# Fitting a nanobody to a helical patch on a bacterial isomerase

The nanobody covered a helical surface of bacterial 5-carboxymethyl-2-hydroxymuconate isomerase, where acidic and basic side chains mingled with a few hydrophobic ones. All structures and binding effects described here were predicted by computation, and none was measured.

Target sequence: MPNVTIYIPMEQMPCDQRLAELSSDCTKLCTRVLAAELDNVHVIFVDVRHGRGHPVFAEVQYRLETFRTPEVMNRFMEALEDAIARCTGLTARIRCFGYGASNIHARS

Starting nanobody: QLQLVESGGGLVQAGGSMRLSCAASRNIKRYEVGWHRQAPGKQRELVAKILYGVTNYADSVKGRFTISRDNTKNTVYLQMNSLKVEDTAVYYCAAEGLSTDPEYWGQGTQVTVSS

In silico complex, binder last:
């Protein structure tokens, strides 16, 4: 963690260059705002059929840390919203879900 | 193209305070903006940086220096308190984009702390 999953409508999926820019921005936001280790950052994009609400949905799973305060998470979400808008031209709904270390089971 | 102009440097006595300003030619909201300094004969070193309100400081300046950003003025400030002679350097503003944008540098402003 952090795991960044961005659901983008299939008809509005940006080109590979734009996705690479968005991936780079998401990675930098995770390392520089959330203080994440690079090797733990995962960013994926998923083609979807849009139903209702904002065109893009961004889901972030992250480990709870004392330095990841509500203020830091609000700043991260603002930055992620800005990055998605710049790279896609679309408005995103963003939800970040924090997990305590005892509630994370991982295999890699 | 992004232009950065530093101002506010000059001569100050040890124990004094000074505020540096870095004015950007356009919106810098999506940039990590930092202050670096270079003393004569030394390598340039990071002093402080700010990205979306999250700040980082070199150990040598923690508790004495404060970086802040005013997005309405496209300006980043460095408030320097309790200045020491070893803080004497040319101070440079730098902005690094989150994407593939190039890194931009100002021309620097001299800060001289006299004992």
């Amino acid at each position: 963690m952090p795991n960044v999953t961005i659901y983008i409508p299939m008809e509005q999926m940006p080109c590979d260059q734009r996705l690479a820019e968005l991936s780079s921005d998401c990675t930098k936001l995770c390392t520089r705002v959330l203080a994440a280790e690079l090797d733990n950052v995962h960013v994926i994009f998923v083609d979807v059929r849009h139903g209702r609400g904002h065109p893009v949905f961004a889901e972030v799973q992250y480990r709870l840390e004392t330095f990841r305060t509500p203020e830091v998470m609000n700043r991260f979400m603002e930055a992620l919203e800005d990055a998605i808008a710049r790279c896609t031209g679309l408005t995103a709904r963003i939800r970040c879900f924090g997990y305590g270390a005892s509630n994370i089971h991982a295999r890699s | 193209q992004l232009q950065l102009v530093e101002s506010g440097g000059g001569l100050v006595q040890a124990g004094g305070s000074m505020r540096l300003s870095c004015a950007a030619s356009r919106n810098i909201k999506r940039y990590e903006v930092g202050w670096h300094r270079q003393a004569p004969g030394k390598q340039r070193e990071l002093v402080a940086k700010i990205l979306y309100g999250v700040t980082n400081y070199a150990d040598s300046v923690k508790g004495r220096f404060t970086i802040s950003r005013d997005n309405t003025k496209n300006t980043v400030y460095l408030q320097m308190n309790s200045l020491k002679v070893e803080d004497t350097a040319v101070y440079y503003c730098a902005a690094e984009g989150l994407s593939t944008d190039p890194e931009y540098w100002g021309q620097g402003t001299q800060v001289t702390v006299s004992s």

Residues are numbered sequentially along each chain, not by an antibody scheme. The target patch drew on two helical stretches, Glu21 to Val33 and Val72 to Arg86. Each step made substitutions in the parent, meaning the best design so far, and was judged against it.

## 1. Y52D

Y52D was predicted to be strongly deleterious. In the binder's CDR2, Tyr52 had rested against target Leu29 and Ala79, whereas the variant could not be placed reliably. A small, charged aspartate was probably a poor cover for these hydrophobic residues.

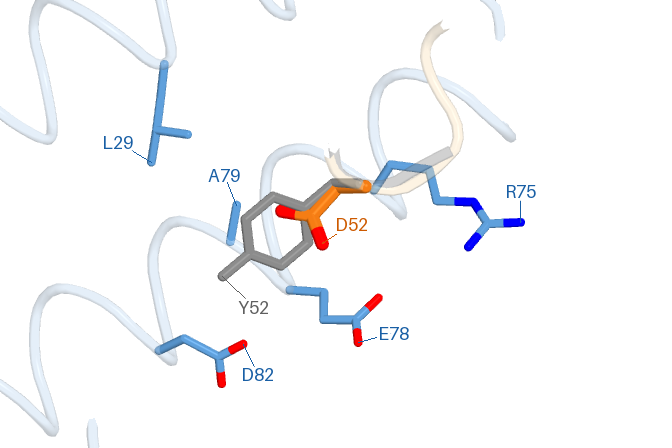
Y52D overlaid on the parent's pose, with the old side chain gray, the new one orange, and target Leu29, Arg75, Glu78, Ala79 and Asp82 blue. Dashes in these pictures mark polar contacts in a single prediction; the discussion ignores those that don't recur across predictions.

## 2. S99Q

S99Q was expected to hurt. Ser99 in CDR3 had hydrogen bonded with target Asp25, Lys28 and Arg86, partly through backbone atoms. Glutamine left the binding mode uncertain, perhaps because it was too long for this polar site.

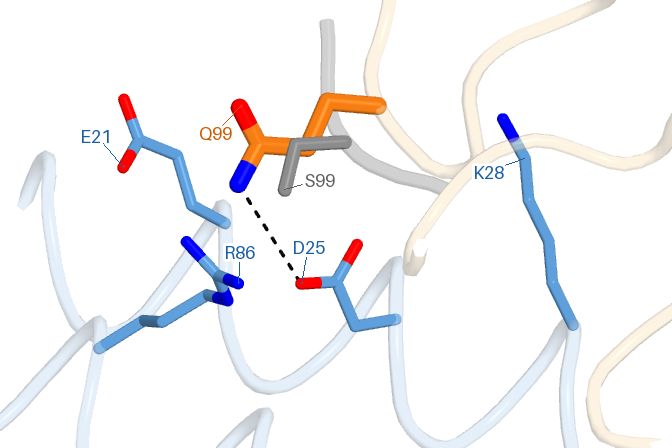
S99Q beside target Glu21, Asp25, Lys28 and Arg86.

## 3. E32D

E32D was predicted to be beneficial and was carried forward. The shorter CDR1 side chain kept the salt bridge to target Arg32 and also lay against it, suggesting a closer fit. Binder Val54 gained a backbone hydrogen bond to that arginine, and binder Lys49 met it despite their like charges. In exchange, binder Leu51 lost touch with target Val33, Glu96 lost its salt bridge to target Arg32, and Leu98 its backbone hydrogen bond to target Lys28.

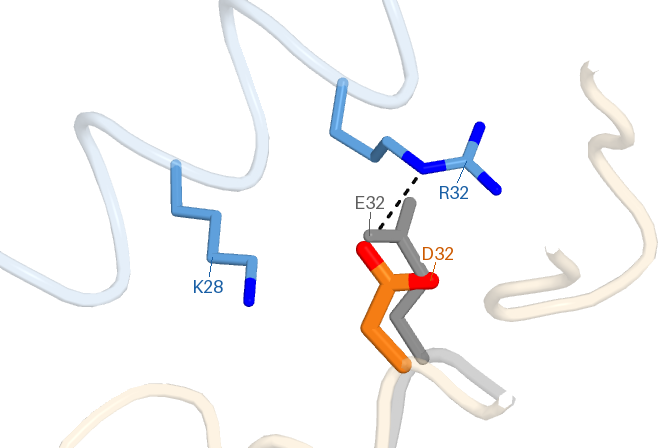
E32D with target Lys28 and Arg32.

## 4. V54D

V54D was expected to hurt badly. Binder Val54 had made a backbone hydrogen bond to target Arg32, and no dependable complex emerged with aspartate. Such a bond need not depend on the side chain, so the cause may have been trading a nonpolar group for a charge.

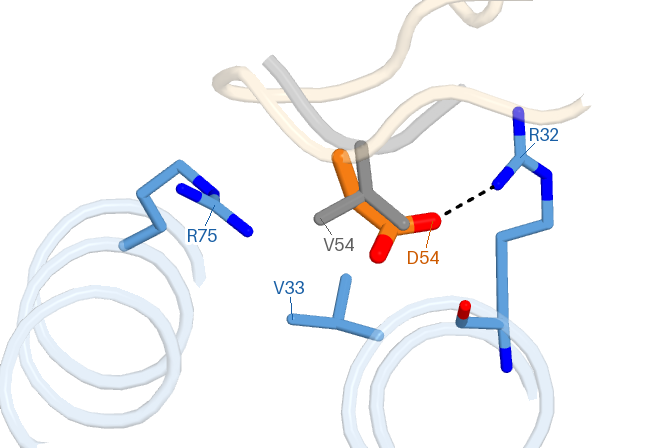
V54D near target Arg32, Val33 and Arg75.

## 5. T55D

The prediction for T55D was strongly deleterious. Binder Thr55 had no persistent contact with the target, yet the variant lacked a convincing placement. The contacts did not explain this result.

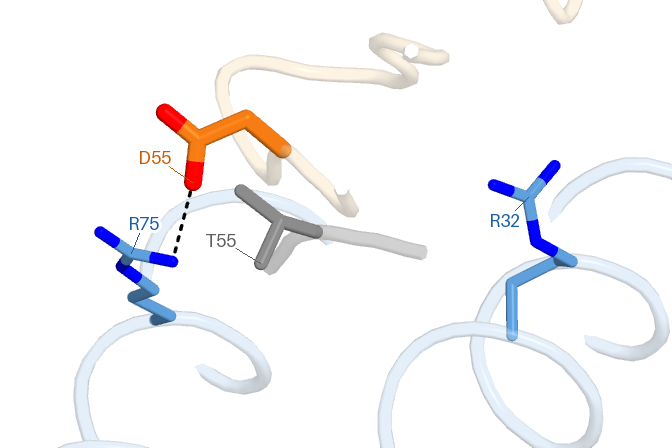
T55D with target Arg32 and Arg75.

## 6. N56R

N56R was expected to help, and the variant became the parent. Asn56 in CDR2 had hydrogen bonded to target Arg32, while the new arginine lay against it, bringing positive charges close together. Binder Val54 also reached target Arg75, and binder Leu98 regained its backbone hydrogen bond to target Lys28. These gains plausibly outweighed the repulsion.

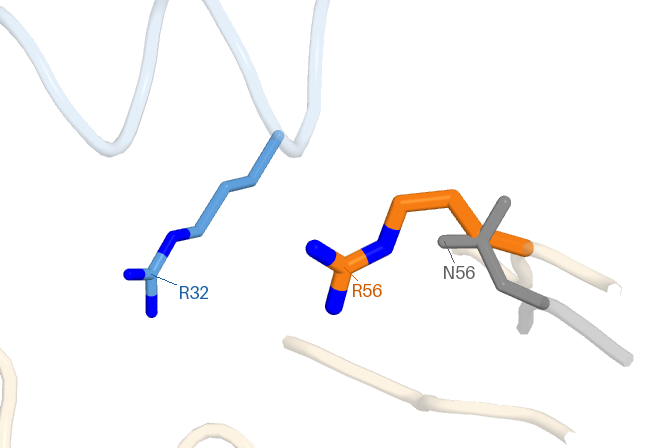
N56R beside target Arg32.

## 7. D32A

D32A was predicted to be highly deleterious. Binder Asp32 had both touched target Arg32 and formed a salt bridge with it, and with alanine the complex became uncertain. The negative charge probably mattered all the more with binder Lys49 and Arg56 near the same arginine.

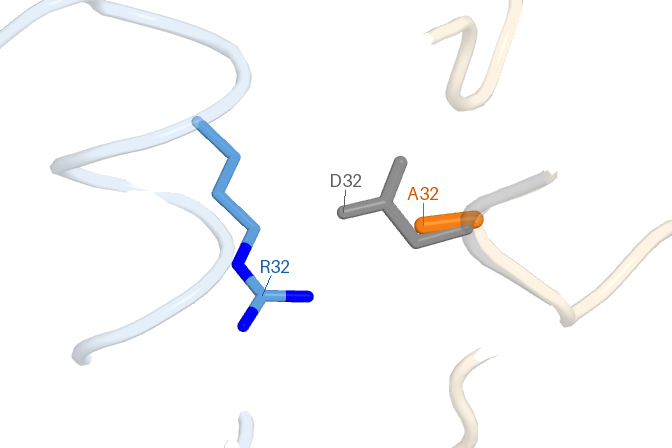
D32A overlaid on the parent's pose, with target Arg32.

## 8. R30E

R30E was expected to hurt severely. Arg30 in CDR1 had leaned on target Arg86 despite their shared charge. Glutamate might seem a natural partner there, but it yielded no trustworthy arrangement. Possibly the arginine's packing was useful, or nearby target acids such as Asp82 repelled the replacement.

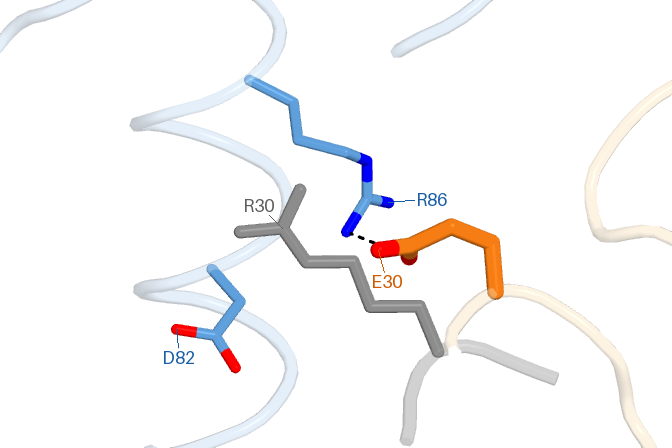
R30E near target Asp82 and Arg86.

## 9. Y52E+E96D

Together, Y52E+E96D were predicted to be strongly deleterious. In this parent, binder Tyr52 lay against target Glu78, Ala79 and Asp82 and hydrogen bonded to the last. Glu52 instead touched target Val33 and Ala79, with a backbone hydrogen bond to Arg75. Binder Lys29 lost its salt bridges to target Glu78 and Asp82, although binder Arg30 gained one to Asp82.

Binder Glu96 by now paired with target Lys28 and Arg32, and Asp96 did likewise. Losing the aromatic ring therefore seemed the likelier cause, in line with step 1, though the substitutions were not separated.

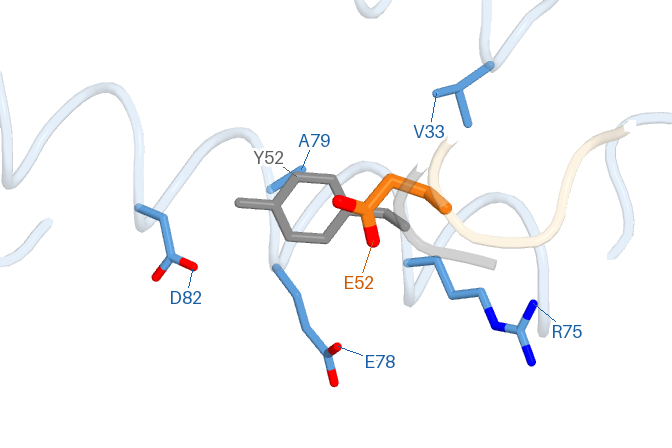
Y52E among target Val33, Arg75, Glu78, Ala79 and Asp82.

## 10. L98R

L98R was expected to hurt greatly. Leu98 in CDR3 had nestled against target Asp25, Lys28 and Leu29, with a backbone hydrogen bond to Lys28. The variant had no well-defined position on the target. Arginine likely spoiled the nonpolar fit and put a positive charge beside the lysine.

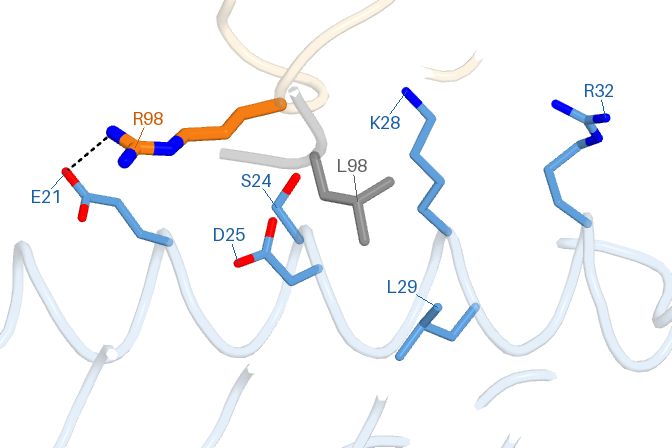
L98R with target residues including Asp25, Lys28, Leu29 and Arg32.

## 11. E96Q+L98Y

A large deleterious effect was predicted for E96Q+L98Y. Binder Glu96 had formed salt bridges with target Lys28 and Arg32, and binder Leu98 had fitted against Asp25, Lys28 and Leu29. The variant could not be modelled in place with confidence. Lost charge, added bulk or both could have been responsible.

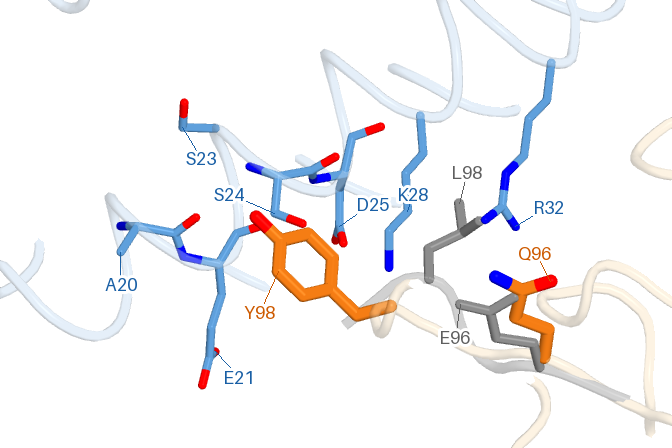
E96Q+L98Y overlaid on the parent's pose, with target residues including Ser24, Asp25, Lys28 and Arg32.

## 12. G97P+P102D

G97P+P102D was predicted to be beneficial, and both substitutions were kept. Binder Gly97 had only grazed target Lys28, whereas Pro97 made a backbone hydrogen bond to it. Position 102 had no lasting target contact before or after.

Elsewhere in CDR3, Thr100 gained a backbone hydrogen bond and Asp101 a salt bridge to target Lys28. Binder Leu98 added a backbone hydrogen bond to target Ser24, while binder Ser99 lost a hydrogen bond to target Asp25. Proline restricts the backbone, so adding one and removing another may have reshaped the loop around the lysine. Neither substitution could be credited alone.

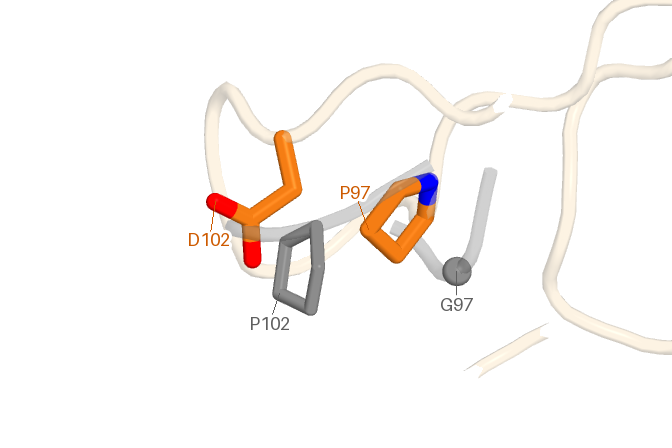
G97P+P102D, with no target residue near enough to be drawn.

## 13. L51Q

L51Q was expected to hurt badly. Leu51 in CDR2 had sat against target Arg32 and Val33, and glutamine gave no reliable complex. A polar amide was presumably ill suited to the valine and the arginine's hydrocarbon stem.

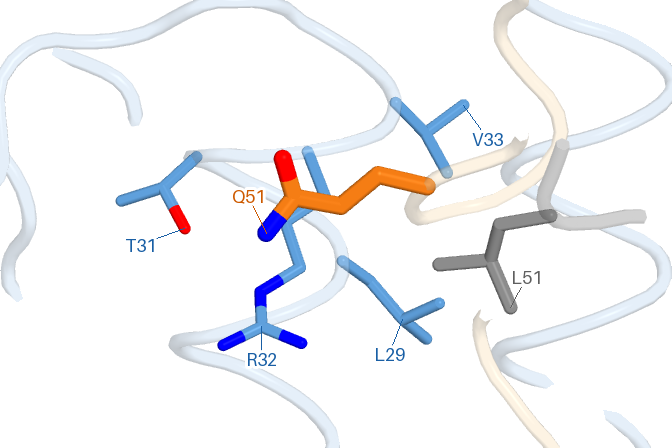
L51Q overlaid on the parent's pose, with target Leu29, Thr31, Arg32 and Val33.

## 14. D32G+P97N

For D32G+P97N, the prediction was highly deleterious. Binder Asp32 had paired with target Arg32, and binder Pro97 had made a backbone hydrogen bond to target Lys28. The variant's placement was unresolved. Removing the acid may have sufficed, as in step 7, but a looser CDR3 could have contributed.

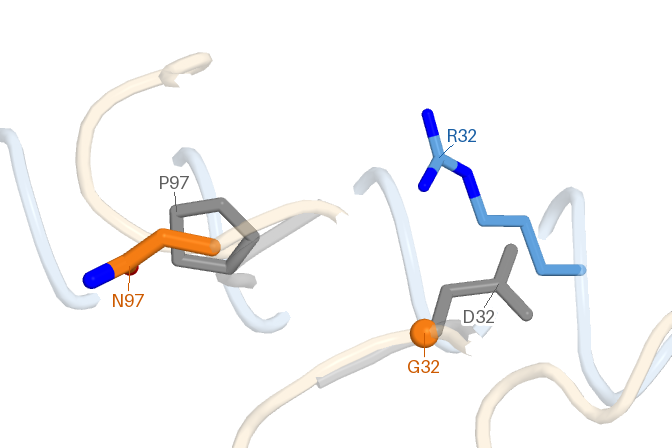
D32G+P97N overlaid on the parent's pose, with target Arg32.

## 15. L51V+E96L

L51V+E96L was expected to hurt severely. Binder Leu51 had covered target Arg32 and Val33, while binder Glu96 bridged to Lys28 and Arg32, and no credible binding mode remained. Valine has less reach and leucine cannot form salt bridges, so either change might have been responsible.

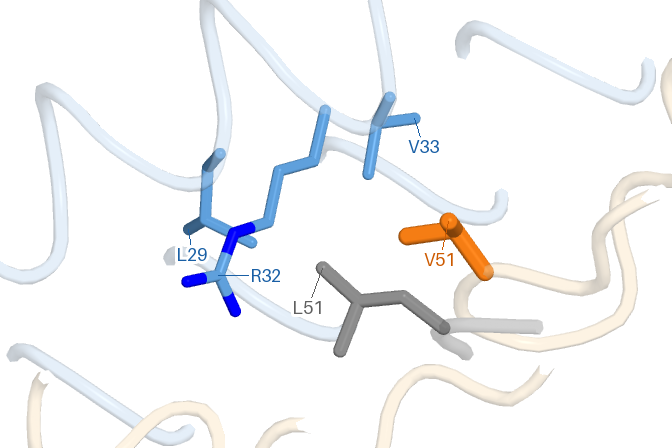
L51V beside target Leu29, Arg32 and Val33.

## 16. D32E+E96D

D32E+E96D was predicted to be deleterious. Both binder acids kept their salt bridges, position 32 to target Arg32 and position 96 to target Lys28 and Arg32. Binder Lys49 even ceased to hold its like charge near Arg32. The contacts thus offered no clear explanation, although step 3 had also favored aspartate at position 32.

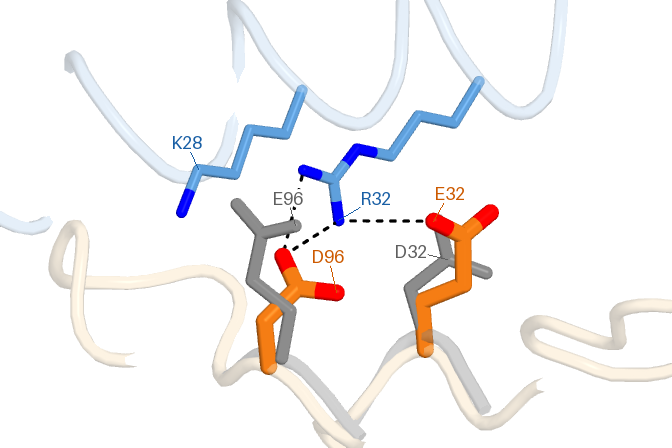
D32E+E96D with target Lys28 and Arg32.

## 17. D32E+T100S

D32E+T100S was expected to hurt. Binder Glu32 preserved the contacts with target Arg32, and Ser100 retained threonine's backbone hydrogen bond to target Lys28. However, binder Leu98 lost its packing and backbone hydrogen bond with that lysine. The longer acid, shared with step 16, was a plausible cause, but serine could not be excluded.

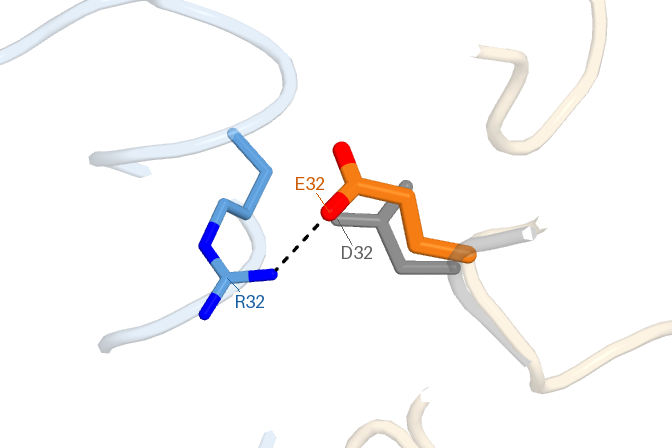
D32E beside target Arg32.

## What this target wants from a binder

The best design came from step 12 and carried E32D+N56R+G97P+P102D. It was predicted to be far better than the start, with a confidently modelled interface.

Final sequence: QLQLVESGGGLVQAGGSMRLSCAASRNIKRYDVGWHRQAPGKQRELVAKILYGVTRYADSVKGRFTISRDNTKNTVYLQMNSLKVEDTAVYYCAAEPLSTDDEYWGQGTQVTVSS

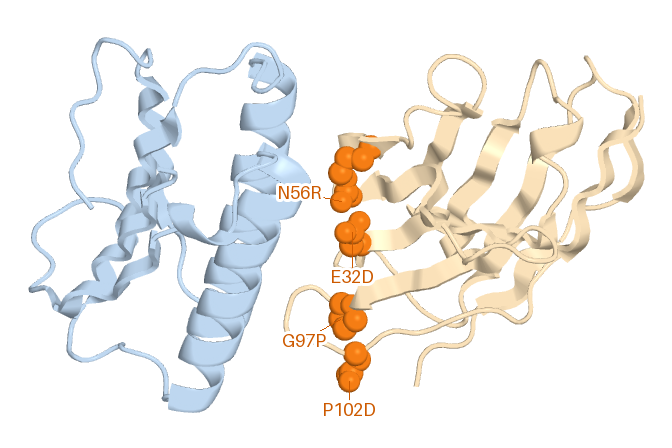
The final complex, with the target pale blue, the binder pale orange and the side chains that differ from the start as orange spheres.

The predictions favored a binder that surrounded target Arg32 and Lys28. At Arg32, they preferred a short acid at binder position 32 and arginine over asparagine at 56. At Lys28, they favored a CDR3 carrying Pro97 and Asp102 together, which offered backbone hydrogen bonds and a salt bridge from Asp101. Binder Glu96 paired with both basic residues, though it was never changed alone.

The favored packing came from binder Leu51 and Val54 at target Val33, Leu98 at target Leu29, and aromatic Tyr52 across target Glu78, Ala79 and Asp82. Small, polar Ser99 and basic Arg30 were also preferred in the binder, the latter ending up paired with target Asp25.

The predictions argued against acids at binder positions 30, 52, 54 and 55, polar or charged replacements for the interface leucines, and removing or lengthening the acid at 32. Matching charges alone was a poor guide, since side-chain length and packing appeared to matter as well.